# Designing a minibinder against bacterial ribonuclease P protein

The target is the protein component of bacterial ribonuclease P.

Target sequence: MAGRKPLGISKEMRLRQRADFLAVQANGRKLHGRHILAIARKRTTPDLAGRLGLTVTKKVGNAVVRNRIRRMLREWLRTNGWVPTGWDMVLIAKDTAAVQLHPSDFTTDLTQILRHLS

Starting binder: EEEEEGLSEEDREFLAFHDREQRINKRLMPFAEENGLSPKEISIYYAIFMRANGLDPDEIEYDPEEQ

Predicted starting complex, target first:
Amino acid sequence: MAGRKPLGISKEMRLRQRADFLAVQANGRKLHGRHILAIARKRTTPDLAGRLGLTVTKKVGNAVVRNRIRRMLREWLRTNGWVPTGWDMVLIAKDTAAVQLHPSDFTTDLTQILRHLS
Amino acid sequence: EEEEEGLSEEDREFLAFHDREQRINKRLMPFAEENGLSPKEISIYYAIFMRANGLDPDEIEYDPEEQ
């Protein structure tokens, strides 16, 4: 398992098109956390990097709050372990994610979710 | 038993919204695949289906670090 480049997250490690998000959401397995909902699906090409999609509904908070939530989730995954190879995962923040202050506040949710993918 | 009934009304509404959206996507994506819809066409039909079901297609925000 080679280390990541200093930048951390490449474009191949992200879901970037709505169609990709919709495909995961339509056919993925739901994994429930206290602060987030995860929907994950095996990729048809299992040797490709795992991909992350981040979504937040507008009712969770303003743009500053939503961007902070996304940064905390990305940071946690970047430092603690990314989406497993061969998987696409969409994370959807719940209202309670808005009041979390540190990436480590998502540890219980994310370790449990990722365990189900391995 | 039932150890956590911690679902608030907000949690219930959150899950219901995403269940309804998922149901729409379960219909949309096979339709798109069978008809060879382009990514642009998929976005158009997504918005149509969402609005027809009383949902705001712009409620869900993708990662804004994209340009």

All structures and binding outcomes described here come from computation, and none has been measured.

## 1. Binder positions 58 and 66

Problem: What do valine in place of Asp58 and histidine in place of Glu66, both in loops, do to the starting binder?

Solution: The swaps are predicted to be harmless, and the starting binder remains the reference. The pose shifts: position 58 trades a backbone hydrogen bond to target Lys58 for one to Arg18, and binder Glu59 loses its hold on target residues 57 to 59. His66 touches target Lys11 instead of pairing with Arg16. New contacts from the binder's first helix may offset the losses.

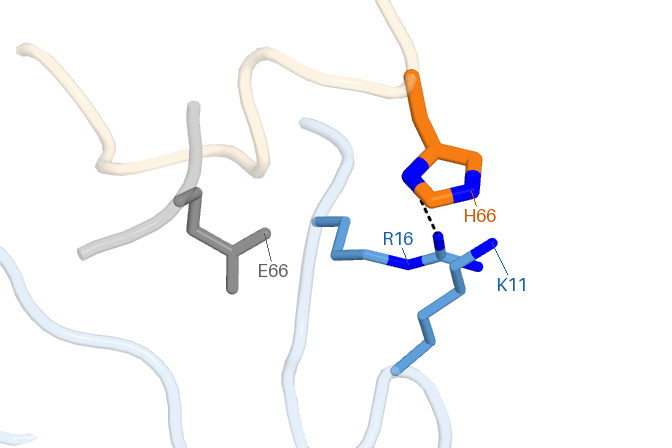
Histidine in place of Glu66 with target Lys11 and Arg16, the old binder overlaid on the new pose (old side chain gray, new orange, target residues blue). Each close-up shows one of several predicted models, with close polar atoms joined by dashes; a bond that most other predictions lack is treated as absent in the text.

## 2. Binder positions 17 and 46

Problem: How does a variant fare with tyrosine in place of Phe17, in the first helix, and tryptophan in place of Tyr46, in the second?

Solution: Predicted affinity is about unchanged, so the reference stays. Neither ring at position 17 makes lasting contact with the target. Trp46 rests against target Arg18 and Leu22 as the tyrosine does, so its larger ring finds no new partner.

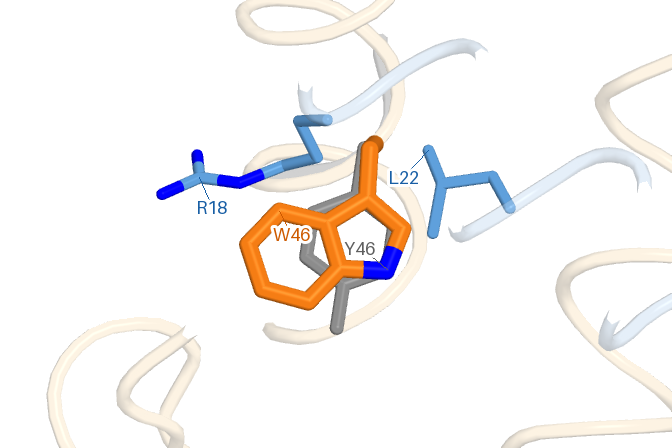
Tryptophan in place of Tyr46, with target Arg18 and Leu22.

## 3. Binder position 15

Problem: What follows from serine in place of Leu15, in the first helix?

Solution: The calculation is indifferent, and the swap is set aside. The leucine only grazes target His32, so there is probably little to lose when the small, polar serine falls out of reach.

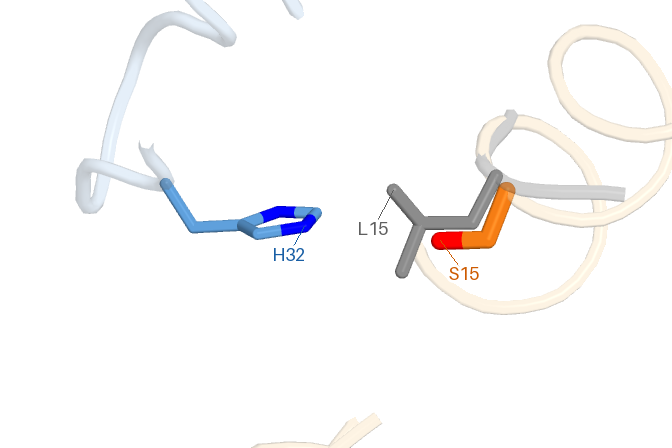
Serine in place of Leu15, with target His32.

## 4. Binder positions 22 and 46

Problem: What about tryptophan in place of Gln22, in the first helix, with glycine in place of Tyr46?

Solution: The variant comes out level in the prediction and is not adopted. Gln22 hydrogen-bonds to target Lys30 and the backbone of Gln25, whereas tryptophan lies across those residues and Leu37, Ile39 and Ile92. Gly46 gives up most of the contact with target Arg18 and Leu22. A gain and a loss may cancel, or neither may matter much.

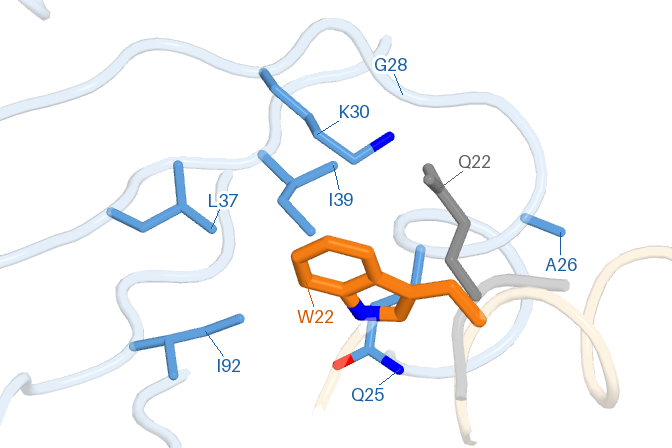
Tryptophan in place of Gln22, with target Gln25, Lys30, Leu37, Ile39 and Ile92.

## 5. Binder positions 61 and 64

Problem: What is the effect of aspartate in place of Glu61, in the binder's strand, and serine in place of Pro64, in the following loop?

Solution: Predicted affinity increases, and this variant becomes the reference. Asp61 keeps the glutamate's backbone pairing with target Val56 and its salt bridges to Arg66 and Arg70. Position 64 moves from target Arg70 to Gln17, while binder Glu65 leaves target Arg74 and pairs its backbone with Arg16. Removing the rigid proline may let the tail settle differently, though this variant cannot apportion the credit.

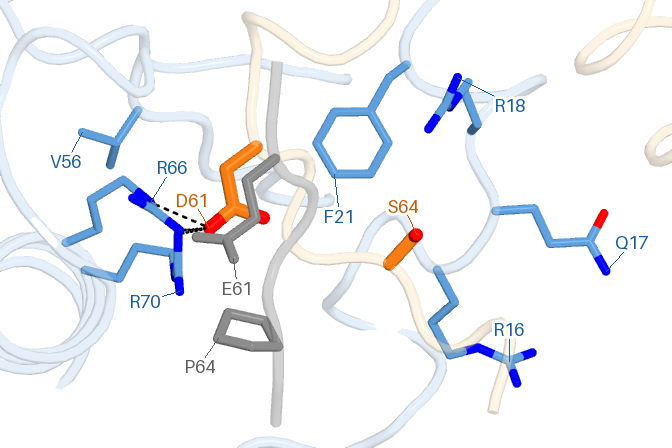
Aspartate in place of Glu61 and serine in place of Pro64, with target Arg16, Gln17, Val56, Arg66 and Arg70.

## 6. Binder positions 63 and 66

Problem: How does the tail respond to valine in place of Asp63 and isoleucine in place of Glu66?

Solution: The variant is predicted to bind more weakly and is dropped. Asp63 pairs its backbone with target Leu54, touches Arg70 and forms a salt bridge with Arg74, none of which valine maintains. Ile66 loses a hydrogen bond to the backbone of target Arg18, and binder Glu65 lets go of target Arg16. Hydrophobic side chains seem poorly matched to this arginine-rich surface.

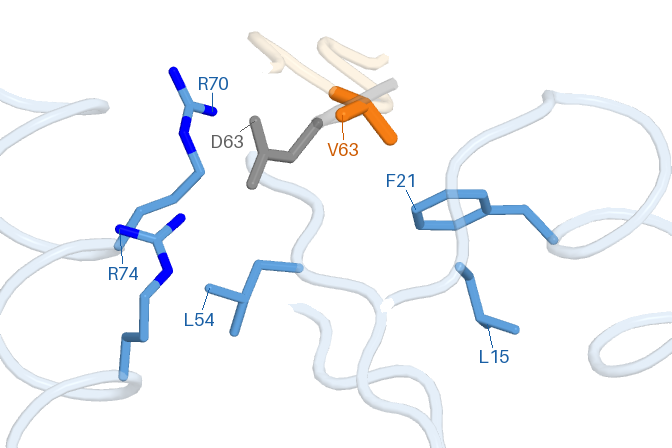
Valine in place of Asp63, with target Leu54, Arg70 and Arg74.

## 7. Binder positions 22 and 62

Problem: What happens with arginine in place of Gln22 and, in the strand, phenylalanine in place of Tyr62?

Solution: The pair is strongly favored by the calculation and enters the reference. Arg22 keeps the hydrogen bond to the backbone of target Gln25, adds one to that of Gly28, and lies against Lys30 instead of hydrogen-bonding to it. Phe62 retains the tyrosine's seat among target Arg18, Phe21, Leu22 and Thr55, without the hydrogen bond to Gln25. Arginine's reach toward backbone carbonyls could explain the gain, as could a less polar ring in a largely hydrophobic site.

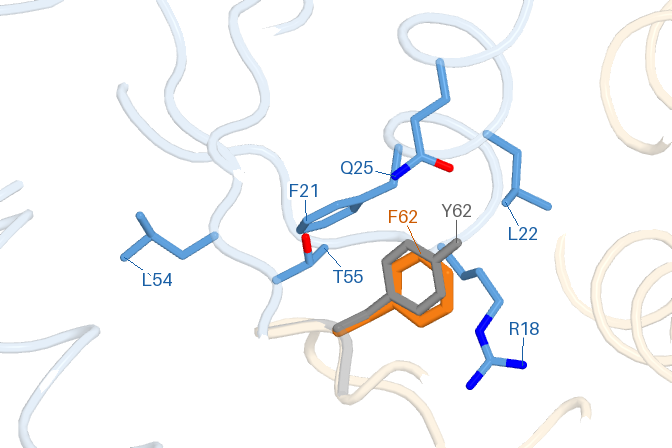
Phenylalanine in place of Tyr62, with target Arg18, Phe21, Leu22, Gln25 and Thr55.

## 8. Binder positions 62 and 66

Problem: What comes of leucine in place of Phe62 and leucine in place of Glu66?

Solution: Predicted affinity decreases sharply, and neither swap is kept. Leu62 still meets target Arg18, Phe21 and Thr55 but misses Leu22, suggesting that it fills the site less fully than a ring. Leu66 touches target Gln17 but loses the glutamate's hydrogen bond to the Arg18 backbone. Either swap could be responsible.

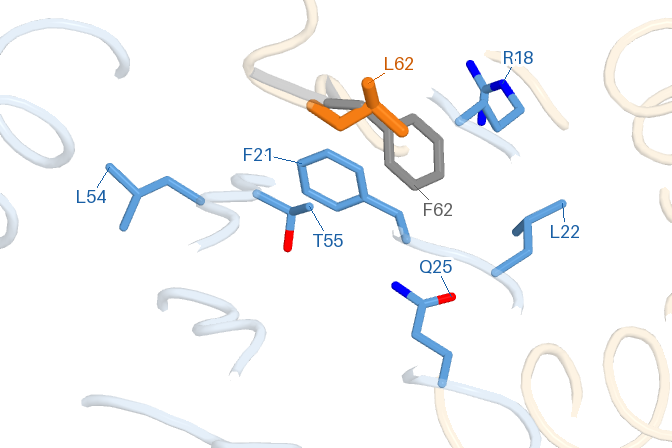
Leucine in place of Phe62, with target Arg18, Phe21, Leu22 and Thr55.

## 9. Binder position 61

Problem: What does glutamate in place of Asp61 do on its own?

Solution: It comes out behind in the prediction, so aspartate stays. The backbone pairing with target Val56 and the salt bridges to Arg66 and Arg70 survive, and only the close fit against Arg66 goes. The contacts explain little here, but the shorter acid may hold its charge in position with less freedom to move.

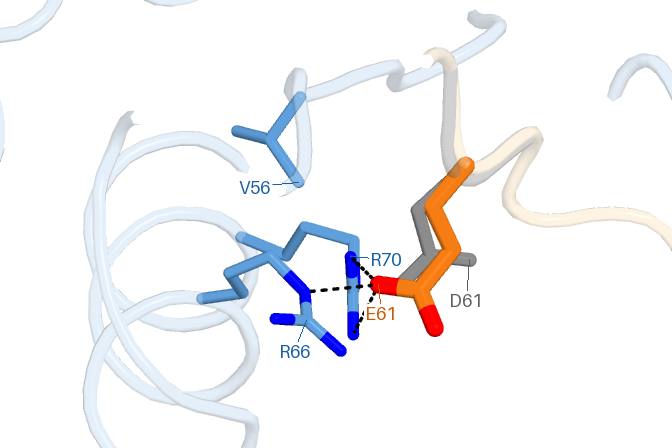
Glutamate in place of Asp61, with target Val56, Arg66 and Arg70.

## 10. Binder positions 61 and 64

Problem: How does the reference fare with glutamate in place of Asp61 and proline in place of Ser64, the starting residues at both sites?

Solution: The variant is predicted to bind much more weakly and is discarded. Glu61 again keeps its salt bridges. Pro64 touches target Arg14 and Arg16 instead of Gln17, and binder Glu65 loses its backbone pairing with target Arg16. The drop exceeds that for glutamate alone, suggesting that proline carries its own cost, perhaps by constraining the tail.

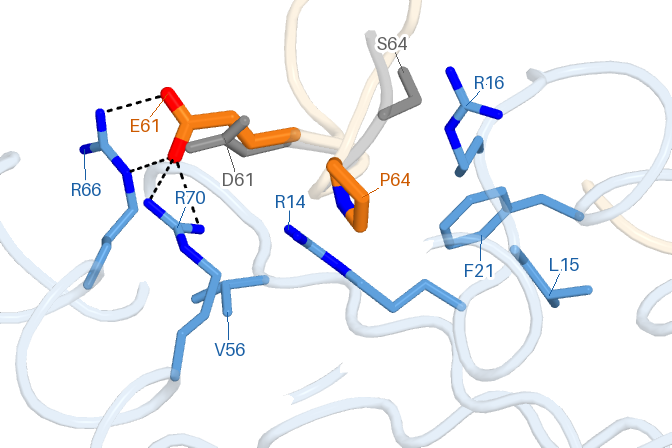
Glutamate in place of Asp61 and proline in place of Ser64, with target Arg14, Arg16, Val56, Arg66 and Arg70.

## 11. Binder positions 11 and 28

Problem: What results from glutamate in place of Asp11 and isoleucine in place of Leu28, both in the first helix?

Solution: The swaps are predicted to be harmful, and the reference stands. Glu11 forms a salt bridge with target Lys94, which the aspartate scarcely reaches, while Ile28 loses the leucine's faint contact with target Leu22. These changes do not account for the result, although a beta-branched residue such as isoleucine generally suits a helix less well than leucine.

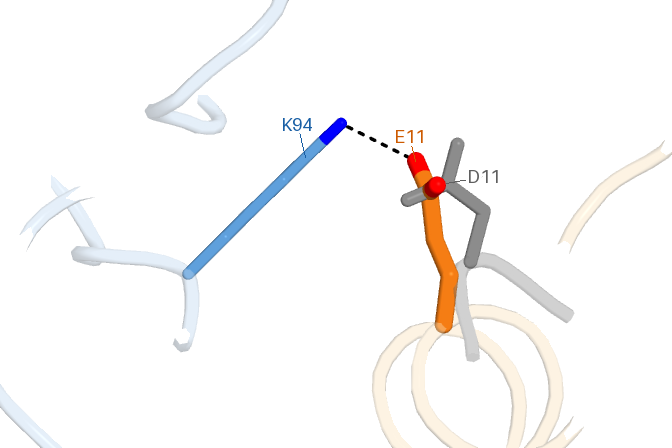
Glutamate in place of Asp11, with target Lys94.

## 12. Binder position 63

Problem: What does threonine in place of Asp63 do to the tail?

Solution: This swap is strongly disfavored by the calculation and is not kept. Threonine only brushes target Leu54 and Arg70, losing both the backbone pairing with Leu54 and the salt bridge to Arg74. Binder Ser64 also leaves target Gln17, and binder Glu65 loses its backbone pairing with target Arg16. The aspartate appears to anchor the tail around it.

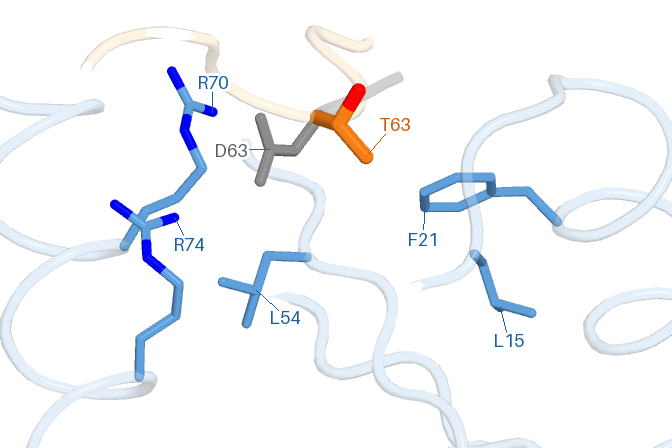
Threonine in place of Asp63, with target Leu54, Arg70 and Arg74.

## 13. Binder positions 61 and 62

Problem: How does the strand take asparagine in place of Asp61 and arginine in place of Phe62?

Solution: Predicted affinity decreases, so the reference is retained. Neutral Asn61 keeps the backbone pairing with target Val56 but forfeits the salt bridges to Arg66 and Arg70. Arg62 hydrogen-bonds to target Gln25, yet loses Leu22 and Thr55 and brings a positive charge close to Arg18. Both swaps plausibly worsen the charge match, despite a new salt bridge from binder Asp56 to target Lys58.

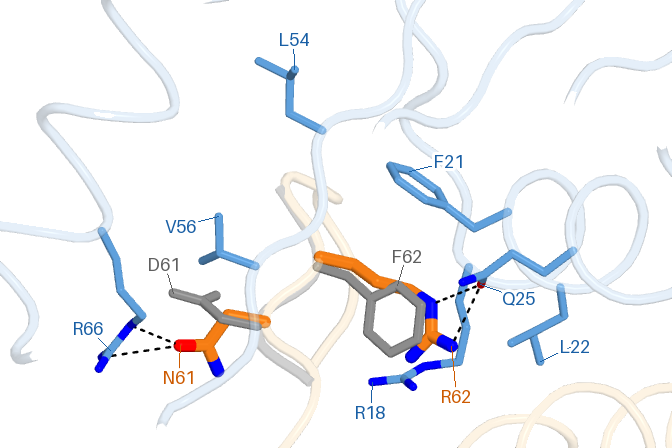
Asparagine in place of Asp61 and arginine in place of Phe62, with target Arg18, Phe21, Gln25, Val56 and Arg66.

## 14. Binder positions 43 and 60

Problem: What do aspartate in place of Ser43, in the second helix, and alanine in place of Ile60, in the strand, achieve?

Solution: The variant comes out behind in the prediction and is left aside. Asp43 forms a salt bridge with target Arg18, which the serine hardly contacts. Ala60 only skims the target strand where isoleucine rests on Thr55. The lost bulk may outweigh the new charge pair, but neither swap is tested alone.

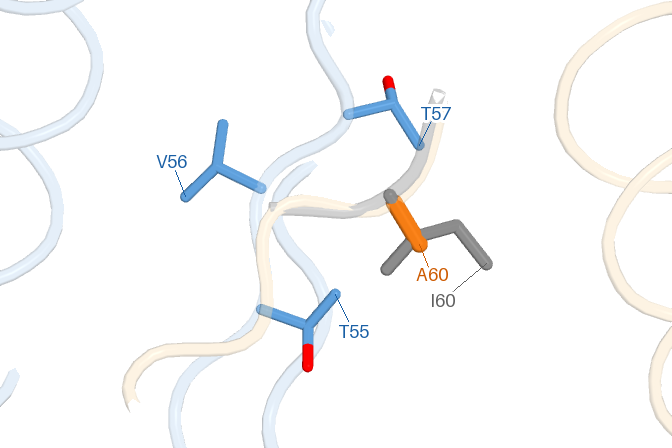
Alanine in place of Ile60, with target Thr55, Val56 and Thr57.

## 15. Binder position 65

Problem: What changes with aspartate in place of Glu65, in the tail?

Solution: The swap is predicted to be harmless, and glutamate stays. Both acids make a salt bridge and a backbone pairing with target Arg16, so side-chain length seems to matter little here.

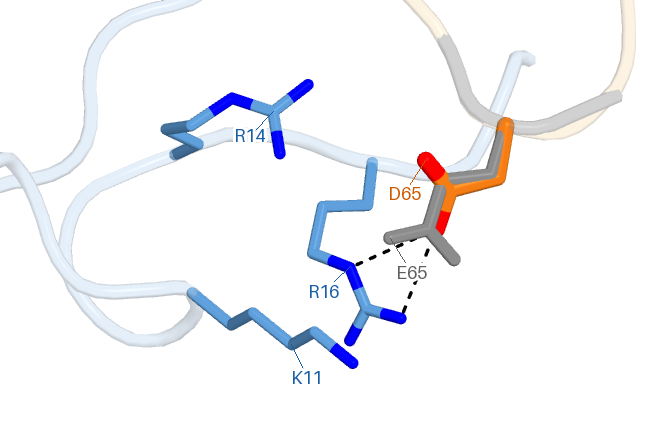
Aspartate in place of Glu65, with target Lys11, Arg14 and Arg16.

## 16. Binder position 10

Problem: What is the effect of tyrosine in place of Glu10, early in the first helix?

Solution: Predicted affinity holds steady, as does the reference. Glu10 sits near the like charge of target Asp95, whereas tyrosine leans on Lys94 and Asp95 and hydrogen-bonds to the Asp95 backbone. The contacts do not reveal why this brings no gain.

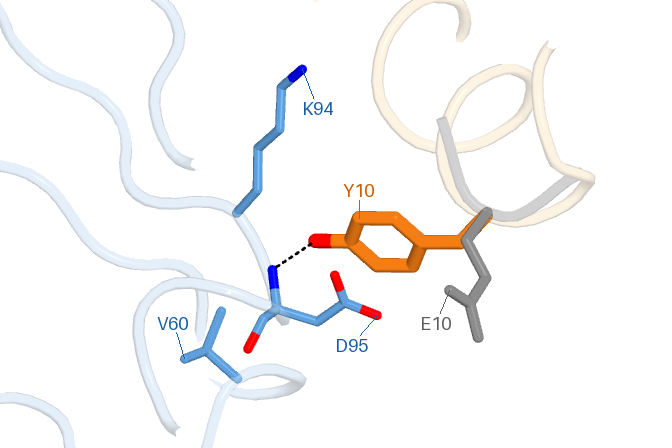
Tyrosine in place of Glu10, with target Val60, Lys94 and Asp95.

## 17. Binder positions 14 and 60

Problem: How does a variant do with tryptophan in place of Phe14, in the first helix, and serine in place of Ile60?

Solution: It draws level in the prediction and is not carried forward. Trp14 covers target Leu37, Ile92, Ala93 and Lys94, as phenylalanine does, and adds a hydrogen bond to the Ala93 backbone. Ser60 loosens the contact with target Thr55. The effects may balance, or a small residue at position 60 may cost little.

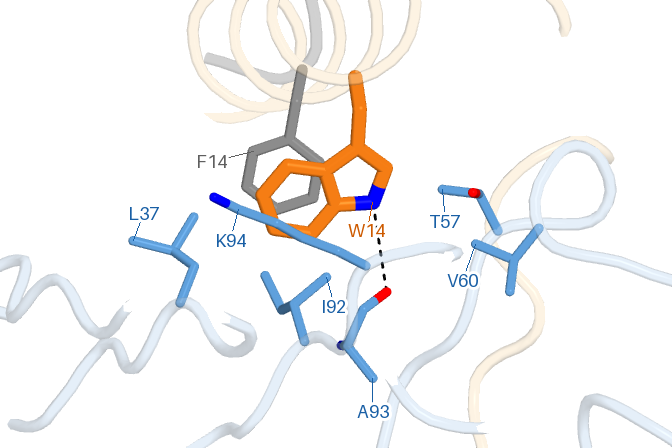
Tryptophan in place of Phe14, with target Leu37, Ile92, Ala93 and Lys94.

## 18. Binder positions 58 and 63

Problem: What follows from serine in place of Asp58 and serine in place of Asp63?

Solution: The pair is predicted to be very harmful and is rejected. Ser58 preserves the backbone hydrogen bond to target Lys58. Ser63 keeps the backbone pairing with target Leu54 but loses Arg70 and the salt bridge to Arg74. That salt bridge also disappears with valine and threonine, which points to the charge at position 63, though Ser58 may contribute.

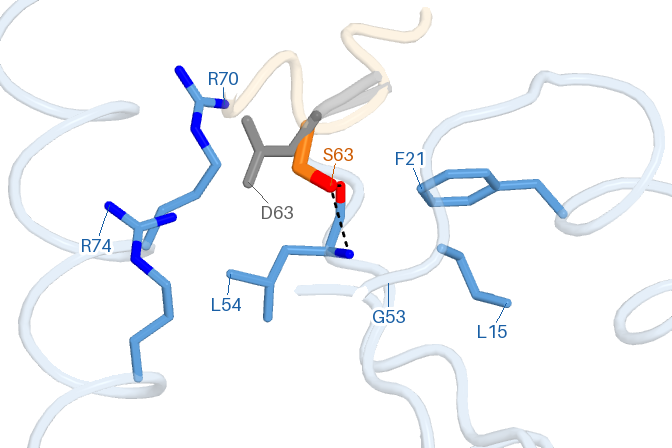
Serine in place of Asp63, with target Leu54, Arg70 and Arg74.

## 19. Binder position 25

Problem: What does leucine in place of Asn25, in the first helix, do?

Solution: The swap is predicted to be helpful and joins the reference. Asparagine touches target Leu22 and Ala26 and hydrogen-bonds to Gln25. Leucine gives up that bond and nestles against the same residues. A nonpolar side chain probably suits this mostly hydrophobic face of the target helix better.

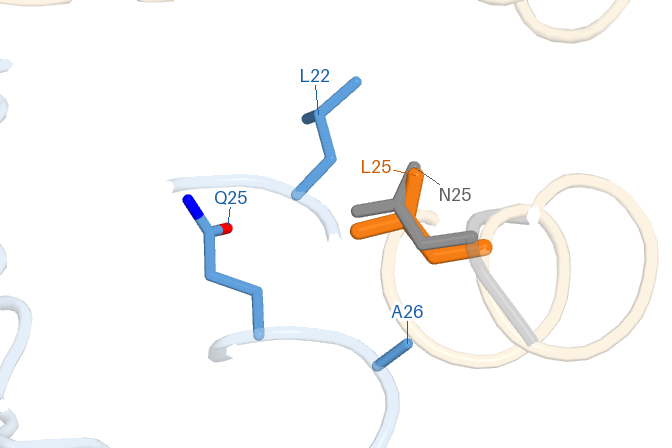
Leucine in place of Asn25, with target Leu22, Gln25 and Ala26.

## What the target wants

The best design carries Arg22, Leu25, Asp61, Phe62 and Ser64. It comes out far ahead of the starting binder in the prediction, with a confidently modelled interface.

Final binder: EEEEEGLSEEDREFLAFHDRERRILKRLMPFAEENGLSPKEISIYYAIFMRANGLDPDEIDFDSEEQ

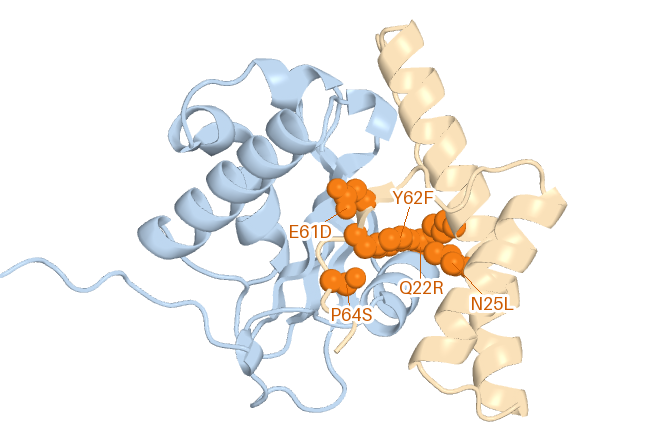
The whole final complex, target pale blue and binder pale orange, with side chains that differ from the start as orange spheres.

The predictions favor a binder strand and tail that pair with the target backbone and present acids to its arginines. Binder Asp63, facing target Arg74, has the clearest support. At binder position 61, facing target Arg66 and Arg70, aspartate is preferred to glutamate, while position 65 accepts either acid against target Arg16. Between the aspartates, the best design seats Phe62 among target Arg18, Phe21, Leu22 and Thr55.

Along the binder's first helix, the predictions favor leucine at position 25, against target Leu22 and Ala26. Arg22 reaches the target backbone at Gln25 and Gly28, although its predicted benefit cannot be separated from that of Phe62. An aromatic ring at binder position 14 covers target Leu37 and Ile92, and binder Asp19 pairs with target Lys30.

The predictions argue against an uncharged residue at binder position 63, against proline at 64 and, from paired swaps only, against leucine or arginine at 62. Added contacts alone are a poor guide, since new salt bridges and larger rings also appear in variants with no predicted gain.